The starting design is a 125-residue nanobody modelled against a MIP18 family-like domain-containing protein from the Patescibacteria group.

Target sequence: MMTKQQVWDKLRKVIDPELKINIVDLGLVYKVTVGKKIHILMTLTSPGCPLAGMFEALVKHALKQLPRIDVDRDVQIELTFDPPWTSDMMSEAAKAELGF

Starting nanobody: DVQLVESGGGLVQPGGSLRLSCAASGRSFSTRAMGWFRQAPGKAREFVVAILGKHIIYDAVSLEGRFTISRDNAKNTVYLQINSLRPEDTAVYYCASITGAGYDADELLDYVRYWGQGTLVTVSS

Residues are numbered sequentially along each chain, not by an antibody scheme. Every structure and every effect on binding described here comes from a computer model's prediction, not from measurement.

In the nanobody's CDR1, Thr31 rests on a target loop at Pro83, Pro84 and Thr86. In CDR2, Leu52 lies against target Tyr30 and Pro83, His55 meets target Leu41 and hydrogen-bonds to the Asp82 backbone, and the Ile56 backbone hydrogen-bonds to target Lys31.

In CDR3, Ala101 contacts target Val24 and shares a backbone hydrogen bond with Met89. Asp104 leans on target Trp8, and Glu107 pairs with target Arg12. Arg113 forms a salt bridge with target Glu92 but also sits near the like-charged Lys95.

Each step mutates the nanobody and compares it with the reference, the best design so far.

Step 1. What happens when glycine 100 is changed to aspartate in CDR3?

Result: The mutation is predicted to impair binding. Gly100 grazes target Asp88, Met89 and Met90, whereas the variant cannot be placed reliably. A negative charge may be unwelcome beside Asp88.

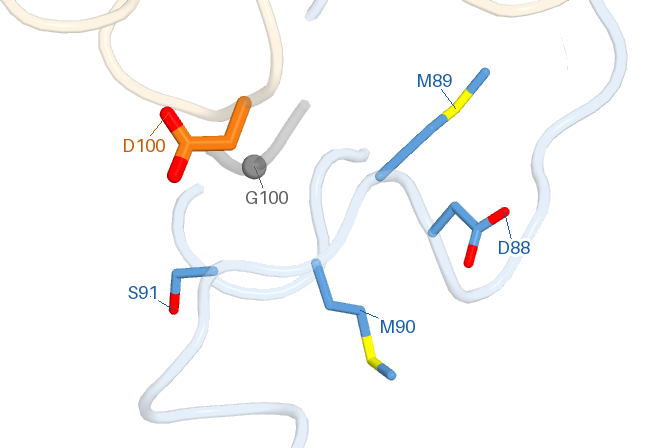
Glycine 100 to aspartate near target Asp88, Met89 and Met90, with the old side chain gray, the new one orange and target residues blue. The close-ups each come from a single predicted structure, whose polar contacts are dashed; only those that persist from model to model count as bonds in the text.

Step 2. How does leucine 52 to lysine, in CDR2, fare?

Result: This variant is predicted to bind worse. Leu52 nestles against target Tyr30 and Pro83, and with lysine the model finds no dependable pose. That largely nonpolar patch probably offers a charge little compensation for losing water.

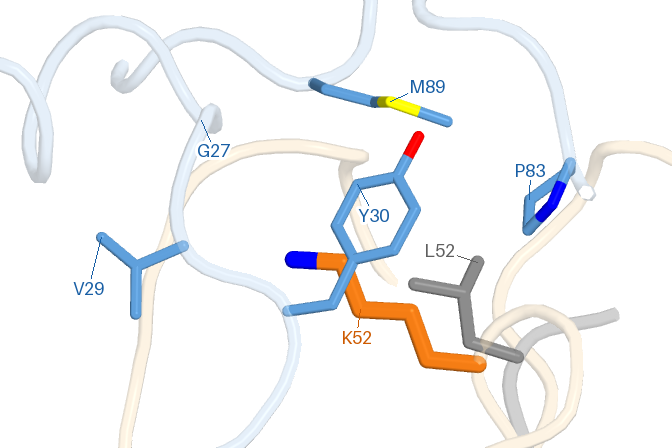
Leucine 52 to lysine, laid onto the earlier pose, beside target Tyr30 and Pro83.

Step 3. What is the effect of glycine 53 to leucine in CDR2?

Result: Predicted binding gets worse. Gly53 brushes target Pro83, and the variant's placement is uncertain. Leucine may need too much room, or the loop may depend on glycine's backbone freedom.

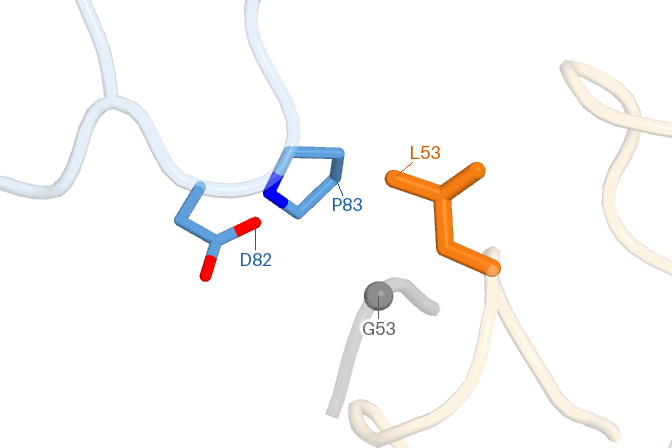
Glycine 53 to leucine beside target Asp82 and Pro83.

Step 4. What does threonine 99 to serine do in CDR3?

Result: Predicted binding is about the same, so the reference stays. Thr99 skims target Asp88 and Lys95, while serine hydrogen-bonds to target Glu92, and nanobody Lys54 gains a salt bridge with target Asp82. Such polar contacts may merely replace interactions with water.

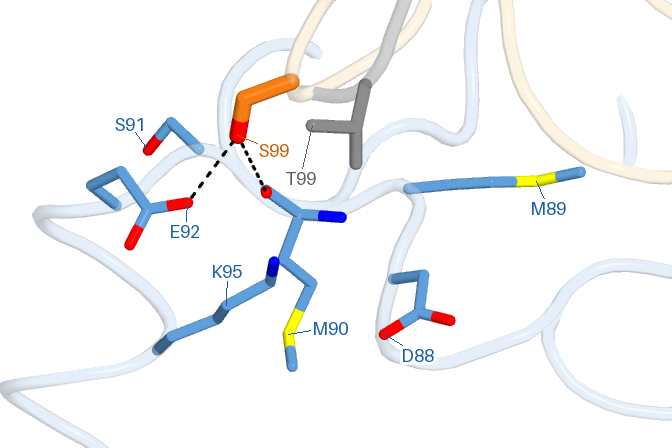
Threonine 99 to serine near target Asp88, Glu92 and Lys95.

Step 5. What if leucine 52 to phenylalanine is combined with lysine 54 to arginine?

Result: The pair is predicted to impair binding. In the reference, Leu52 sits on target Tyr30 and Pro83 and Lys54 lightly touches target Asp82; the variant has no trustworthy pose. A rigid ring may fit poorly at 52, but either mutation could be responsible.

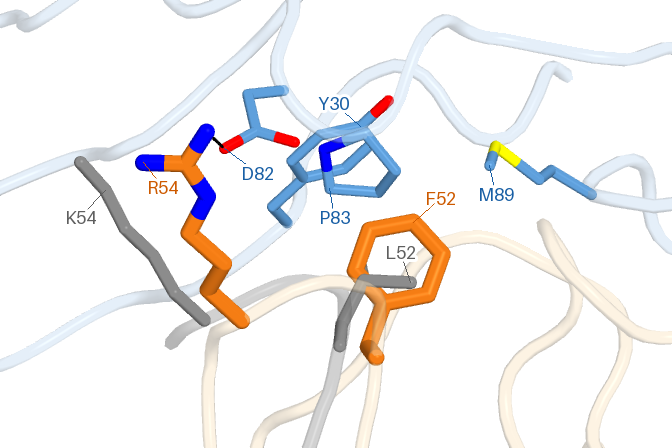
Leucine 52 to phenylalanine and lysine 54 to arginine near target Tyr30, Asp82 and Pro83.

Step 6. How do glycine 53 to serine and tyrosine 58 to leucine fare together in CDR2?

Result: The nanobody is predicted to bind worse. Gly53 makes only glancing contact with target Pro83, as Tyr58 does with target Lys4 and Trp8, and the variant docks uncertainly. This fits a need for glycine at 53, though the effects cannot be separated.

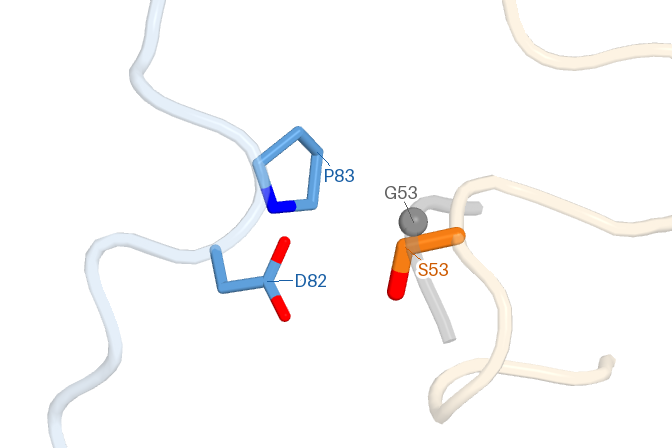
Glycine 53 to serine beside target Asp82 and Pro83.

Step 7. What follows from isoleucine 56 to alanine?

Result: Binding is predicted to suffer, and no reliable pose emerges. Ile56 bonds to target Lys31 through its backbone, which alanine also has, so that contact does not explain the loss. The branched side chain may help hold CDR2 in shape.

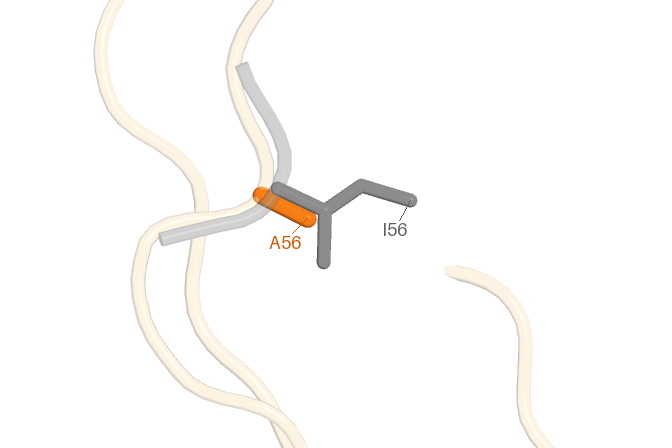
Isoleucine 56 to alanine, with no target residue close enough to be drawn.

Step 8. What does tyrosine 103 to glycine do in CDR3?

Result: The prediction hardly moves, and the mutation is not kept. Tyr103 only grazes target Trp8, and glycine grazes Trp8 and Arg12. The ring apparently contributes little in this design.

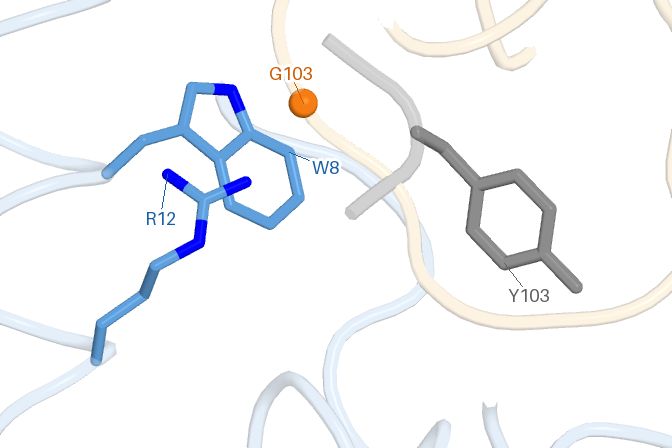
Tyrosine 103 to glycine near target Trp8 and Arg12, with the old nanobody laid onto the new pose.

Step 9. What comes of threonine 31 to valine together with threonine 99 to valine?

Result: Predicted binding is essentially unchanged, and the reference stands. Val31 keeps the packing on target Pro83 and Pro84 but loses Thr86. Val99 still brushes target Asp88, though no longer Lys95. Valine resembles threonine in shape, which suggests that neither hydroxyl is essential.

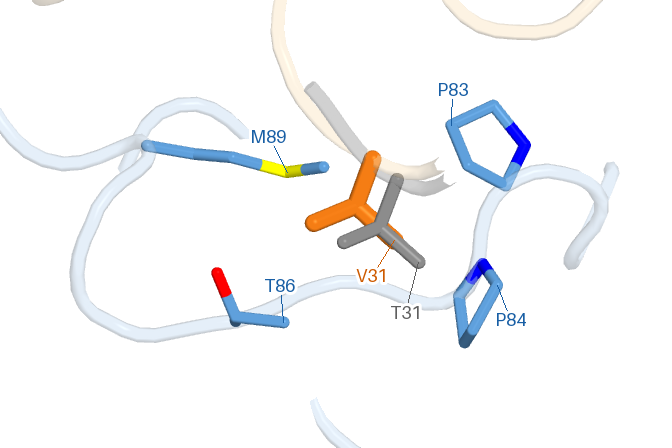
Threonine 31 to valine near target Pro83, Pro84 and Thr86.

Step 10. What about lysine 54 to asparagine with isoleucine 56 to aspartate?

Result: Together they are predicted to impair binding. The reference has Lys54 near target Asp82 and Ile56 bonded to target Lys31, but the variant finds no convincing pose. Removing a positive charge and adding a negative one may disfavor the approach to Asp82, although neither mutation is isolated here.

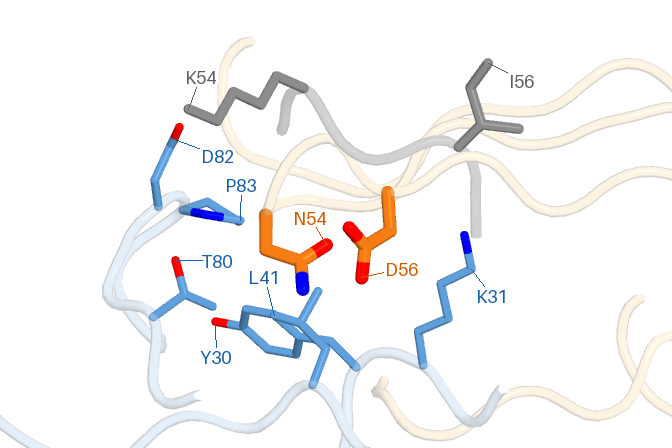
Lysine 54 to asparagine and isoleucine 56 to aspartate, laid onto the earlier pose, near target Lys31, Leu41 and Asp82.

Step 11. How do tyrosine 58 to phenylalanine and alanine 101 to proline fare together?

Result: They are predicted to improve binding, and both enter the new reference. Phe58 gives up tyrosine's faint contacts with target Lys4 and Trp8. Pro101 loses alanine's backbone hydrogen bond to target Met89, but stays on Val24 and adds packing on Ser91. Proline may stiffen CDR3 in a useful shape, though the credit belongs to the pair.

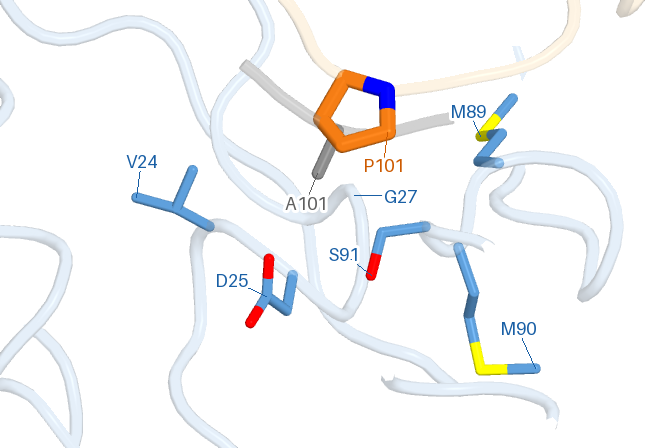
Alanine 101 to proline near target Val24, Met89 and Ser91.

Step 12. What does isoleucine 56 to aspartate do on its own?

Result: The variant is predicted to bind far worse. The reference's backbone bond from Ile56 to target Lys31 gives way to an uncertain pose. Since alanine also impairs predicted binding, losing isoleucine's nonpolar bulk may matter more than gaining a charge.

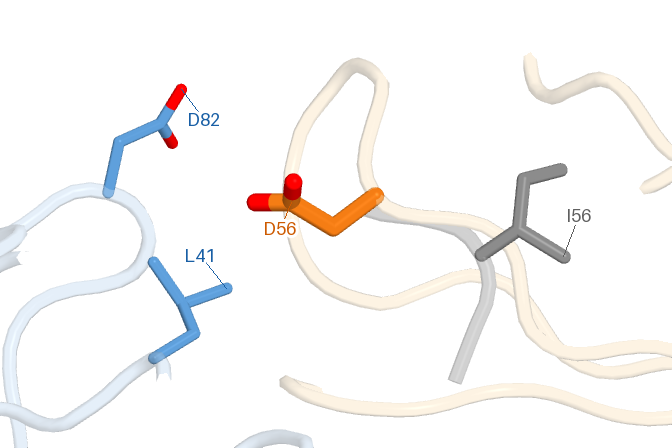
Isoleucine 56 to aspartate near target Leu41 and Asp82.

Step 13. How does glycine 100 to aspartate behave with Pro101 beside it?

Result: It is predicted to impair binding severely. Gly100 still skims target Asp88, Met89 and Met90, and the variant again cannot be placed with confidence. Repulsion from nearby acidic groups and backbone oxygens is a plausible cause.

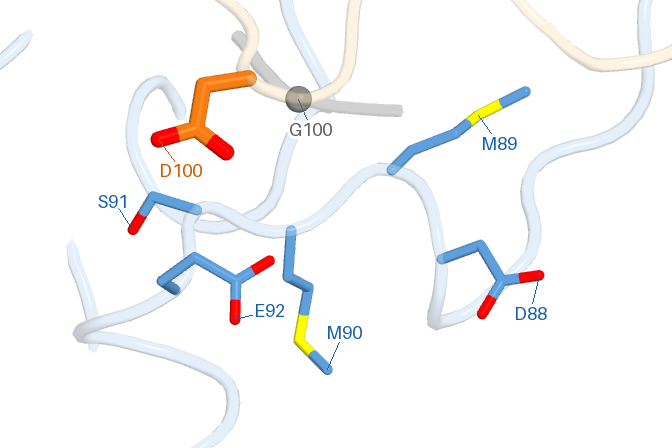
Glycine 100 to aspartate near target Asp88, Met89, Met90 and Glu92.

Step 14. What if isoleucine 56 to alanine is joined by tyrosine 111 to phenylalanine in CDR3?

Result: Predicted binding falls sharply. Ile56 bonds to target Lys31 and Tyr111 brushes target Ser91 in the reference, while the variant has no dependable pose. Step 7 makes alanine the likelier cause, leaving the effect of Phe111 unknown.

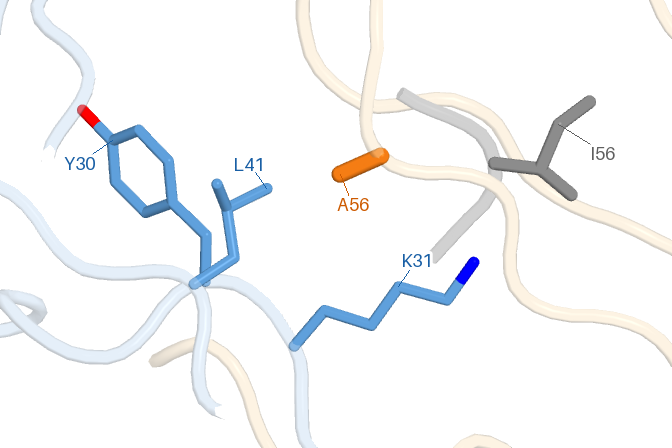
Isoleucine 56 to alanine near target Tyr30, Lys31 and Leu41.

Step 15. What is the effect of glycine 100 to arginine?

Result: This variant is predicted to bind better and becomes the reference. Where glycine made only light contact, Arg100 hydrogen-bonds to the backbone of target Val24, Asp25 and Met89 and lies along Met89, Met90 and Ser91. Its long stem and hydrogen-donating tip seem well suited to reaching backbone oxygens.

Elsewhere, nanobody His55 gains a hydrogen bond to target Thr80, Pro101 reaches target Val29, and Arg113 no longer sits close to target Lys95.

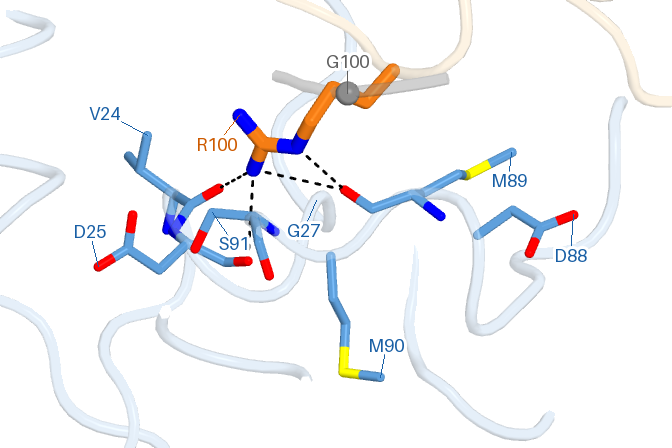
Glycine 100 to arginine among target Val24, Asp25, Met89, Met90 and Ser91.

Step 16. What does threonine 99 to arginine do?

Result: The mutation is predicted to impair binding. Thr99 grazes target Asp88 and Met89, whereas arginine grazes only Asp88 and forms no salt bridge. Nanobody Arg100 loses its bonds to target Asp25 and Met89, and Pro101 leaves target Val29. The bulky, charged newcomer seems to unsettle its neighbors.

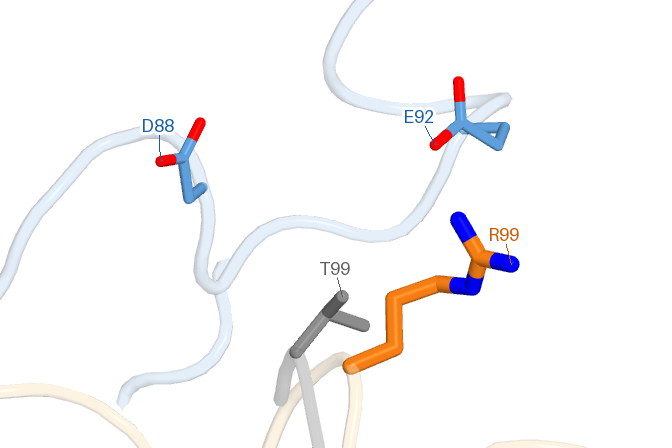
Threonine 99 to arginine near target Asp88 and Glu92.

Step 17. What comes of lysine 54 to tyrosine with arginine 100 to leucine?

Result: The nanobody is predicted to bind much worse, with no reliable pose. Lys54 only brushes target Asp82, but Arg100 bonds to the target backbone at Val24, Asp25 and Met89. Leucine's side chain cannot do that, which probably matters, though Tyr54 may contribute too.

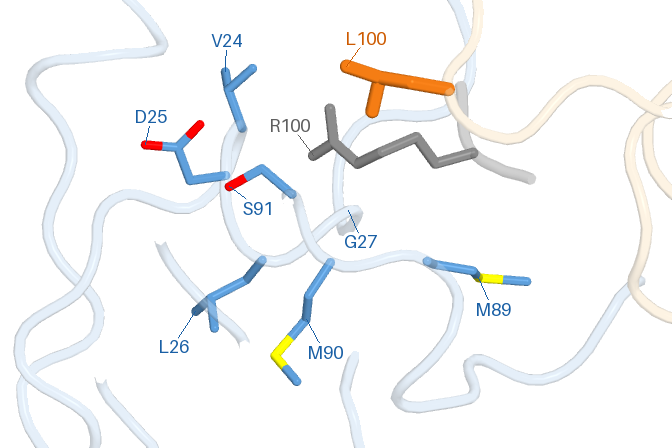
Arginine 100 to leucine near target Val24, Asp25, Met89 and Met90.

Step 18. How does arginine 113 to aspartate, in CDR3, fare?

Result: It is predicted to improve binding and is carried forward. Arg113 by now has no lasting target contact, and aspartate makes none either, but nanobody Arg32 gains a salt bridge with target Asp88. The effect seems indirect, perhaps through a change in local charge that frees or repositions Arg32.

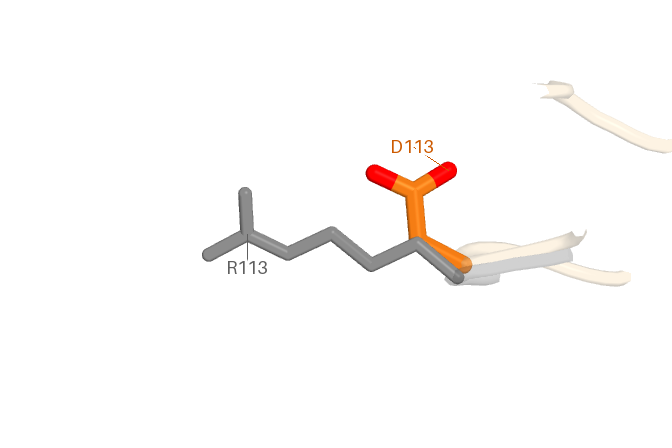
Arginine 113 to aspartate, with no target residue close enough to be drawn.

Step 19. What happens with alanine 105 to glutamate in CDR3?

Result: The variant is predicted to bind worse. Ala105 has no regular target contact, while glutamate forms a salt bridge with target Lys4, and nanobody Ile57 gains packing on target Lys31. However, the nanobody loses Thr31's contact with target Pro84, Arg32's bridge to Asp88 and Arg100's bond to Asp25. The new bridge may pull it away from more valuable contacts.

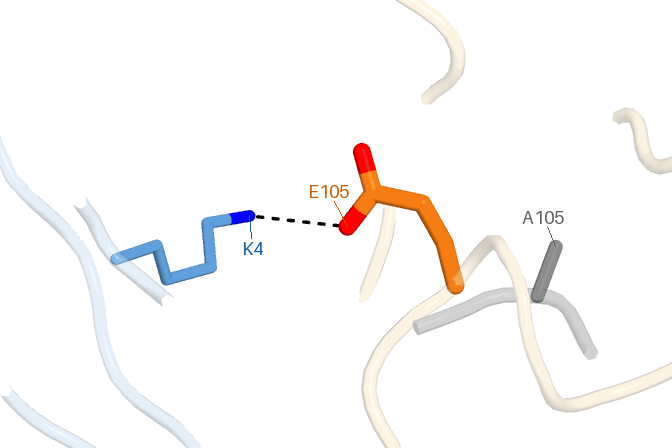
Alanine 105 to glutamate beside target Lys4.

The best design overall is the reference from step 18. It carries tyrosine 58 to phenylalanine, glycine 100 to arginine, alanine 101 to proline and arginine 113 to aspartate. It is predicted to bind far better than the start, with a confidently modelled interface.

Final nanobody: DVQLVESGGGLVQPGGSLRLSCAASGRSFSTRAMGWFRQAPGKAREFVVAILGKHIIFDAVSLEGRFTISRDNAKNTVYLQINSLRPEDTAVYYCASITRPGYDADELLDYVDYWGQGTLVTVSS

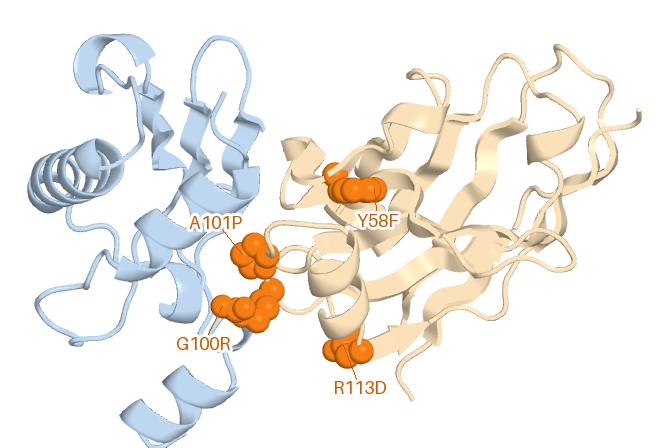
The whole final complex, with the target pale blue, the nanobody pale orange and the side chains that differ from the start as orange spheres.

Against this target, the predictions favor arginine at nanobody position 100, reaching the target backbone at Val24, Asp25 and Met89. Beside it, Pro101, gained together with Phe58, fits against target Gly27, Val29, Tyr30 and Met89. In CDR2 they favor keeping Leu52 on target Tyr30 and Pro83, glycine at 53, His55 against target Leu41, Thr80 and Asp82, and the bulky, nonpolar Ile56, whose backbone bonds to target Lys31.

Small side chains suit nanobody position 99 and also position 31, which rests on target Pro83 and Pro84. The favored design pairs its Arg32 with target Asp88 and its Glu107 with target Arg12, lays Tyr103 on target Gln5 and Trp8, and has aspartate at 113.

The predictions disfavor aspartate at 100, lysine at 52, leucine at 53, alanine or aspartate at 56, arginine at 99 and glutamate at 105. A new salt bridge appears to help only when the existing contacts survive it.